Student: Our target is the double zinc ribbon domain-containing protein from Aeromonas, or perhaps one domain of it. The binder is a designed minibinder of 87 residues.
Target sequence: MDLTDTLLTLAGLITAGLILRNRALGQPDWEALPTLPEYLARHPDCVTGDDENARCHACGSDKVVFHPLTGVGDYRLRHTCLACGKILFRSRAIL
Starting binder sequence: MEEIIEKFERFIEELEQQHDPAFVEMIRRFFRQFVRRQRRRQQQQQQHQSEQEILEDLREELEAFIASFPSEEQQEVLRRMLRVLLQ

Here is the predicted structure of the unmutated complex.
Amino acid sequence: MDLTDTLLTLAGLITAGLILRNRALGQPDWEALPTLPEYLARHPDCVTGDDENARCHACGSDKVVFHPLTGVGDYRLRHTCLACGKILFRSRAIL
Amino acid sequence: MEEIIEKFERFIEELEQQHDPAFVEMIRRFFRQFVRRQRRRQQQQQQHQSEQEILEDLREELEAFIASFPSEEQQEVLRRMLRVLLQ
Repeated sequence: MDLTDTLLTLAGLITAGLILRNRALGQPDWEALPTLPEYLARHPDCVTGDDENARCHACGSDKVVFHPLTGVGDYRLRHTCLACGKILFRSRAIL
Repeated sequence: MEEIIEKFERFIEELEQQHDPAFVEMIRRFFRQFVRRQRRRQQQQQQHQSEQEILEDLREELEAFIASFPSEEQQEVLRRMLRVLLQ
């Protein structure tokens, strides 16, 4: 067994594992969130004039902000009410 | 409000030359949503908000946005934006 081949194999496995872990972080919890259209279908009174946002169904606040799920380059966004802290719906960054 | 928008546009133009397009687009989306929220509140006519009230809302919302990023580098960029927009 060549030492170089062993090291390349381990590096490949570690890299693959890191990629899979990064893709998997929070995915089921994020997928459980409604999309904006689904959220508004459940809560029609939360419609605003902003087609990218909605009111919080729990407290009525329009201070709903978004953030990436895991950080830089993550296209998965969570939208959270700043007033009460509830996580409301998901979206995707377009890039 | 127009002064804040002008400051943002100057800031974001510099940022586009230095940072990942996805990060820049998230910042544009954040600010777009902030402006839309402020304009909607004025149309609902409770009151004409002062610039100080608008800036306080911006501080609150931007600090929450900053806190959501795990990268210290990205947080520092956003804190610089906060300083530019508030001053």
How does the binder sit on the target?

Tutor: Mostly through its second and third helices. On helix 2, the binder's Arg29, Phe30 and Gln33 lie against the target's Phe66, while Arg32 and Arg36 pair with acidic target residues around Glu52. Arg37, Arg40 and Arg41 gather near the target's Asp62. On helix 3, the binder's Asp57 and Glu60 form salt bridges with the target's Lys63, and Ala64 rests on Leu82. Phe69 and Pro70, in the loop that follows, meet the target's Pro68 and Gly71, and Gln74 on helix 4 touches Val72. The structures and the effects on binding are all computed, not measured: they are predictions from a structure model, presumably reasonable but untested.

Student: Take Gln74 first. What does histidine in place of Gln74 do?

Tutor: It ranks far higher than the starting design, so it becomes the parent, the design that the next mutation is tried on. Both side chains rest on the target's Val72, so the contacts don't account for so large a gain. Perhaps histidine's aromatic ring suits the valine better than glutamine's polar amide.

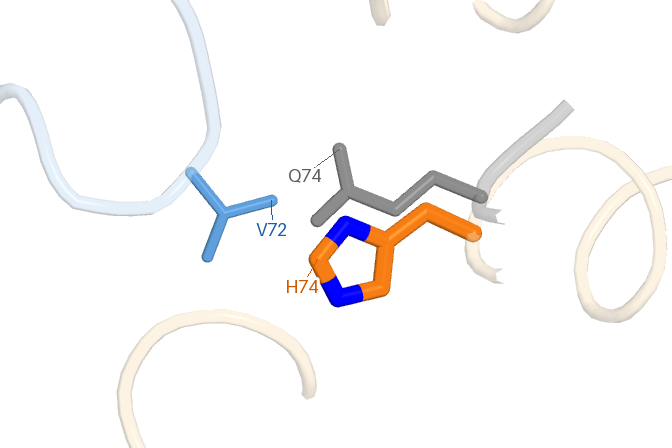
Histidine in place of Gln74, with the old side chain in gray, the new one in orange and the target's Val72 in blue. The close-ups each come from a single predicted structure, whose polar contacts are dashed; some don't hold up in repeat predictions, and the text doesn't count them.

Student: Now helix 3, where the binder's Glu61 grazes the target's Lys63, Val65 and Leu82. What about leucine in place of Glu61?

Tutor: There is next to no change in predicted binding, and the parent stays. Leu61 lies against Lys63, and Phe65 picks up Val65, but Asp57 loses its salt bridge with Lys63, and Arg37 and Arg41 lose their contacts with that lysine. Gains and losses may roughly cancel.

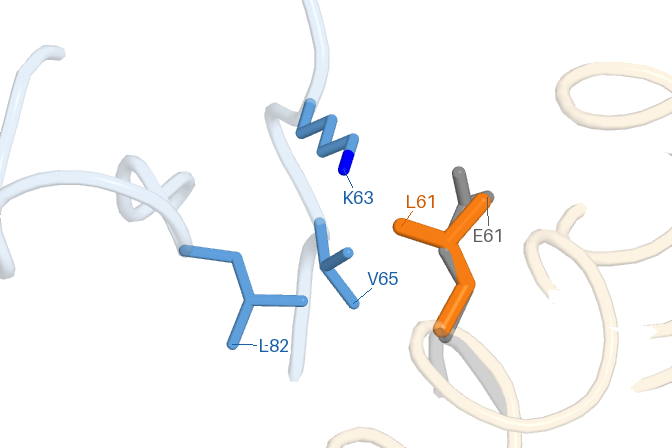
Leucine in place of Glu61, near the target's Lys63, Val65 and Leu82.

Student: And proline in place of Phe30, the helix 2 residue that covers the target's Phe66?

Tutor: This variant is predicted to bind far more weakly, and the parent stands. The model can't place it reliably on the target, so there are no new contacts to read. Proline lacks the aromatic ring that met Phe66, and it tends to disrupt helices; either could be to blame.

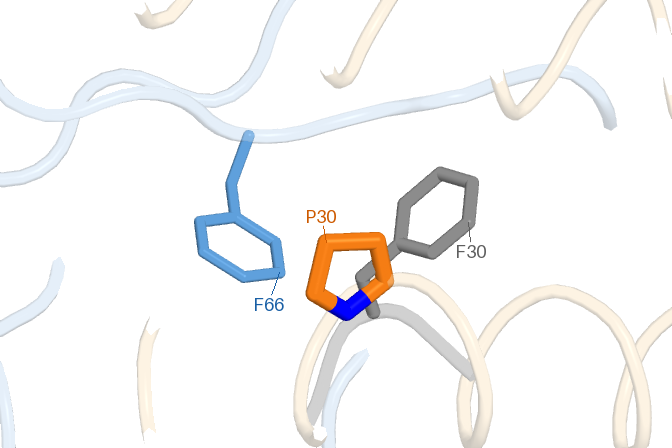
Proline in place of Phe30, laid onto the earlier design's pose beside the target's Phe66.

Student: In the loop, the binder's Pro70 touches Thr70 and Gly71 of the target. How does leucine in place of Pro70 fare?

Tutor: The modelled interaction gets much weaker, so Pro70 remains. Leu70 only brushes the target's Thr70 and loses Gly71, while the neighboring Phe69 lets go of the target's Pro68. The bulkier, more flexible leucine probably fits this spot less well.

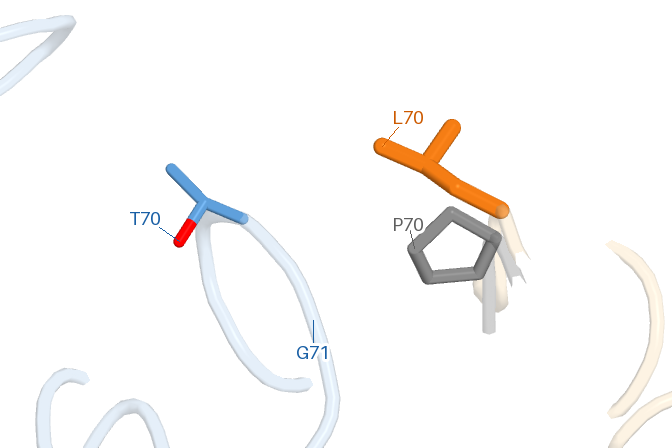
Leucine in place of Pro70, near the target's Thr70 and Gly71.

Student: The next mutation keeps the charge: glutamate in place of Asp57, which pairs with the target's Lys63.

Tutor: Even so, it falls far behind in the prediction, and the parent is unchanged. Glu57 merely skims Lys63 and the salt bridge is gone; the binder's Arg41 also loses its contact with that lysine. The longer side chain seems to suit this position poorly, although its charge is the same.

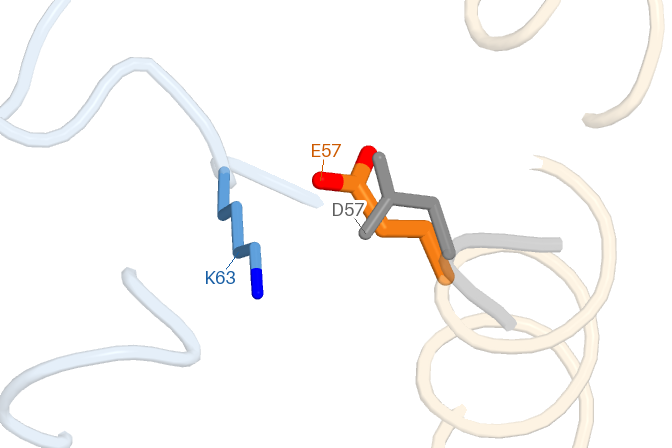
Glutamate in place of Asp57, near the target's Lys63.

Student: Arg29 lies along the target's Phe66 and hydrogen-bonds to Ser91 and to the backbone of Arg92. What if phenylalanine takes its place?

Tutor: Phenylalanine in place of Arg29 is predicted to diminish binding greatly, so arginine stays. Again the model finds no dependable placement, which leaves the new contacts unknown. A likely reason is that phenylalanine's side chain can't make arginine's hydrogen bonds.

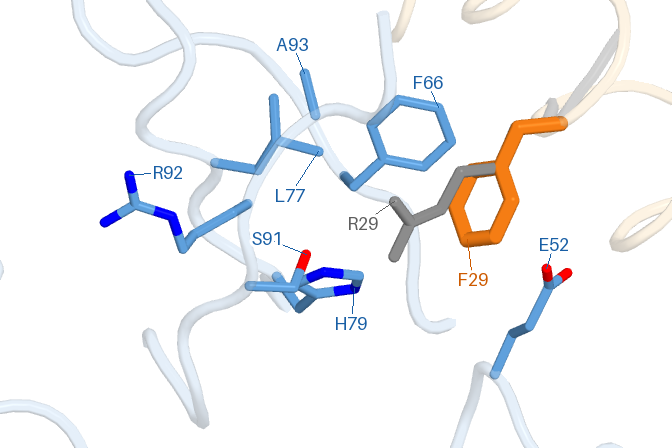
Phenylalanine in place of Arg29, laid onto the earlier design's pose near the target's Glu52, Phe66, Leu77, His79, Ser91, Arg92 and Ala93.

Student: What about glutamate in place of Ala64, the small helix 3 residue against the target's Leu82?

Tutor: It ranks far lower, and the parent keeps its alanine. Glu64 still touches Leu82, but the binder's Met26, across on helix 2, loses the target's Val72. The larger side chain may be crowding a tight spot.

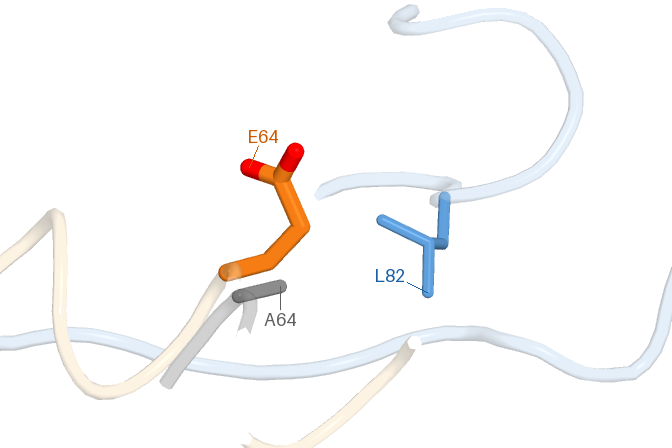
Glutamate in place of Ala64, near the target's Leu82.

Student: Leu55, also on helix 3, has no lasting contact with the target. Does lysine in place of Leu55 matter?

Tutor: Hardly: predicted binding is about level with the parent, which carries on as before. Lys55 finds no lasting contact either, so a neutral result is unsurprising.

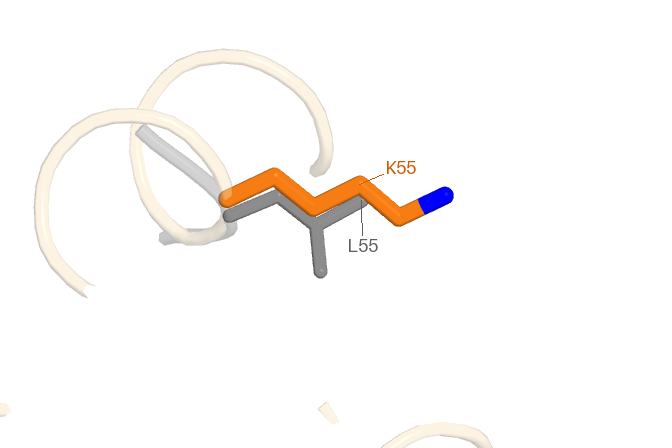
Lysine in place of Leu55, with no target residue close enough to be drawn.

Student: Back on helix 2, then: valine in place of Arg32, which forms a salt bridge with the target's Glu52.

Tutor: That is predicted to bind far more weakly, and the parent holds. Val32 carries no charge and makes no lasting contact. The binder's Arg29 picks up a salt bridge with Glu52, but Arg36 loses its own, so the rearrangement doesn't appear to make up for the missing arginine.

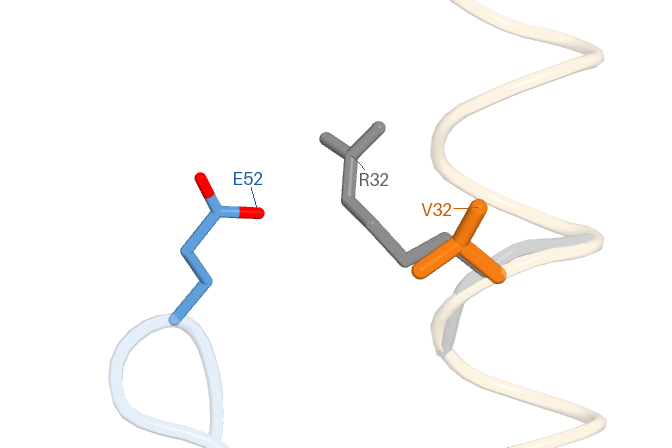
Valine in place of Arg32, near the target's Glu52.

Student: Glu60 is the other acidic partner of the target's Lys63. What happens with leucine in place of Glu60?

Tutor: The variant comes out far behind in the prediction, so Glu60 stays. Leu60 can't form the salt bridge and settles on nothing else, and the binder's Pro70 loses the target's Thr70. Losing the negative charge beside Lys63 is the likely cost.

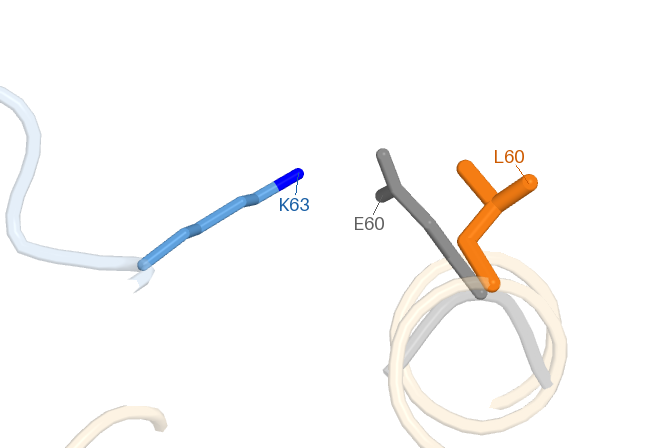
Leucine in place of Glu60, near the target's Lys63.

Student: Here is a subtle one: tyrosine in place of Phe23, which lies against the target's Val72 in the parent. It adds a single hydroxyl.

Tutor: Small as it is, the mutation is predicted to diminish binding severely, and the parent remains. The contact with Val72 survives, so the contacts don't explain the drop. The added polar group may be unwelcome in a greasy setting, but that is only a guess.

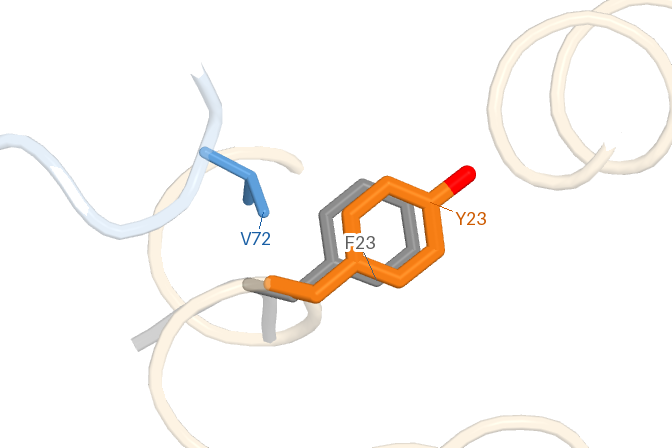
Tyrosine in place of Phe23, near the target's Val72.

Student: At the end of helix 3, the binder's Ser68 touches the target's His67. What does glycine in place of Ser68 do?

Tutor: It is predicted to boost binding, and it becomes the new parent, with His74 kept. Gly68 itself scarcely meets His67, and Pro70 loses the target's Thr70. In return, the backbones of the binder's Ala64 and Phe65 hydrogen-bond to His67, and Gln33 reaches Asn53. Removing the side chain may give the backbone room to come closer.

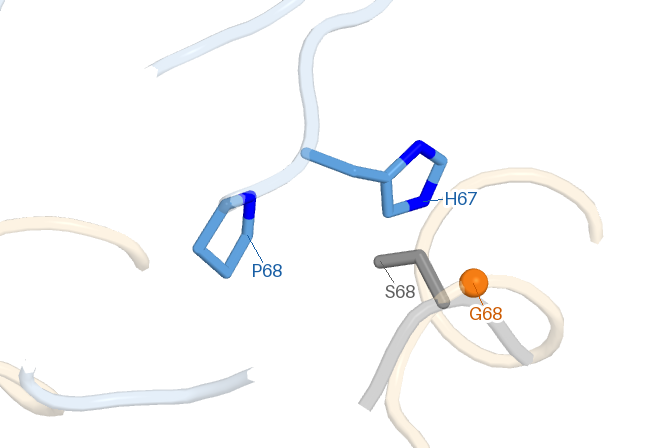
Glycine in place of Ser68, near the target's His67 and Pro68.

Student: With Gly68 and His74 both in the parent, consider aspartate in place of Glu51, on helix 3 and away from the target.

Tutor: The prediction barely distinguishes the two, so the parent stays. Neither side chain has a lasting contact with the target, and the charge is unchanged.

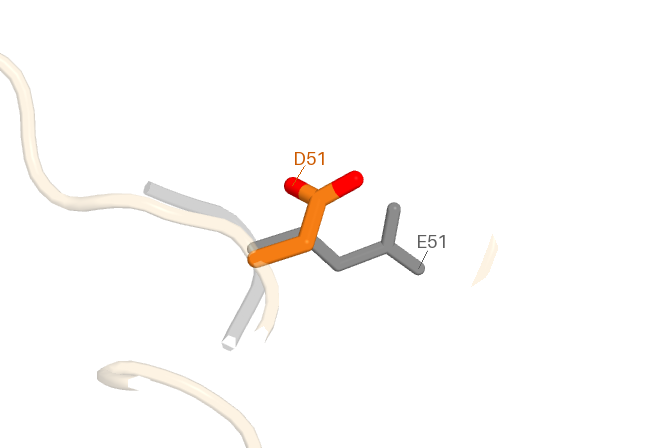
Aspartate in place of Glu51, with no target residue close enough to be drawn.

Student: Glu25, on helix 2, only grazes the target's Ile94. Would phenylalanine in place of Glu25 use that surface?

Tutor: It does use it, yet it ranks lower, and the parent is kept. Phe25 lies against the target's Ala93, Ile94 and Leu95, but the binder's Arg29 loses its hydrogen bond to Ser91. The new greasy contact perhaps comes at that bond's expense.

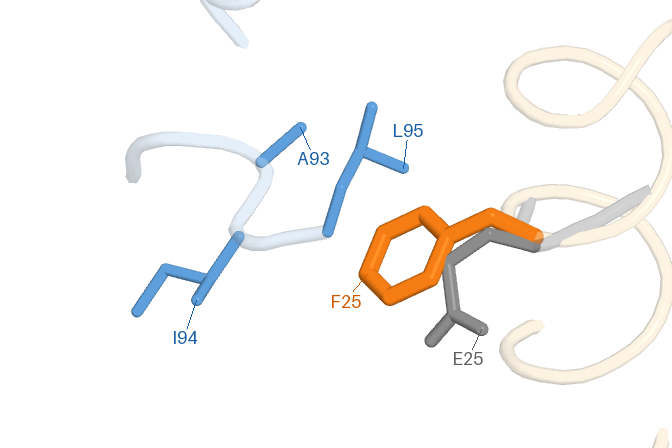
Phenylalanine in place of Glu25, near the target's Ala93, Ile94 and Leu95.

Student: On helix 1, arginine in place of Glu6 reverses a charge. Does that register?

Tutor: Not noticeably; the modelled interaction is about as strong as the parent's, which remains in place. Neither residue makes a lasting contact with the target, so the reversal has little to act on.

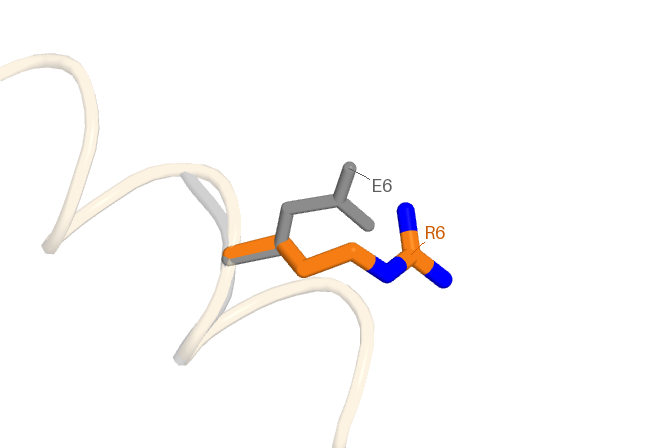
Arginine in place of Glu6, with no target residue close enough to be drawn.

Student: Position 64 again, this time with a greasy side chain: leucine in place of Ala64.

Tutor: The variant is predicted to bind far more weakly, so alanine stays. Leu64 still meets the target's Leu82, and the binder's Phe65 gains contact with His67, but residue 64 loses its backbone hydrogen bond to His67. Glutamate fared badly here too, so size, the feature both share, is the likelier problem.

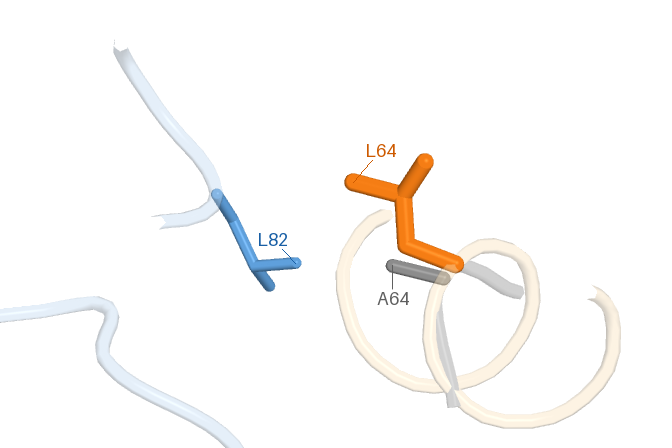
Leucine in place of Ala64, near the target's Leu82.

Student: So which design comes out on top?

Tutor: The parent with histidine at 74 and glycine at 68, which ranks far above the starting design.
Final binder sequence: MEEIIEKFERFIEELEQQHDPAFVEMIRRFFRQFVRRQRRRQQQQQQHQSEQEILEDLREELEAFIAGFPSEEHQEVLRRMLRVLLQ

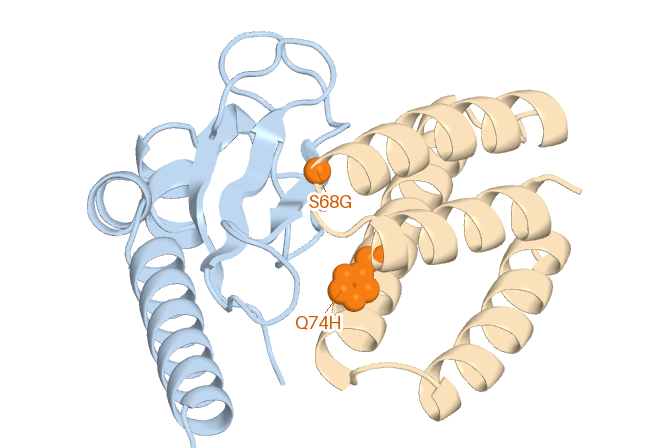
The whole final complex, with the target in pale blue, the binder in pale orange and the side chains that differ from the start as orange spheres.

Student: What does this target want from a binder, then?

Tutor: The predictions favor matching its charges. Helix 2 needs arginine at 32 for the target's Glu52, and at 29, where phenylalanine does much worse. Helix 3 needs acids facing Lys63: specifically aspartate at 57, and glutamate rather than leucine at 60. Glu61 next door is more tolerant.

They also favor aromatic phenylalanine at 23 and 30, near the target's Val72 and Phe66; tyrosine ranks far lower at 23, and so does proline at 30. Keep residue 64 small, since both larger side chains lose out there. Proline is preferred to leucine at 70, glycine to serine at 68, and histidine to glutamine at 74, though the contacts leave that last gain largely unexplained.

What should be avoided is bulk at 64, proline within helix 2, and the assumption that more greasy contact always helps: phenylalanine at 25 gains contacts and still ranks lower. Positions 6, 51 and 55, away from the target, seem indifferent to the mutations tried. Whether the final design really binds remains unknown.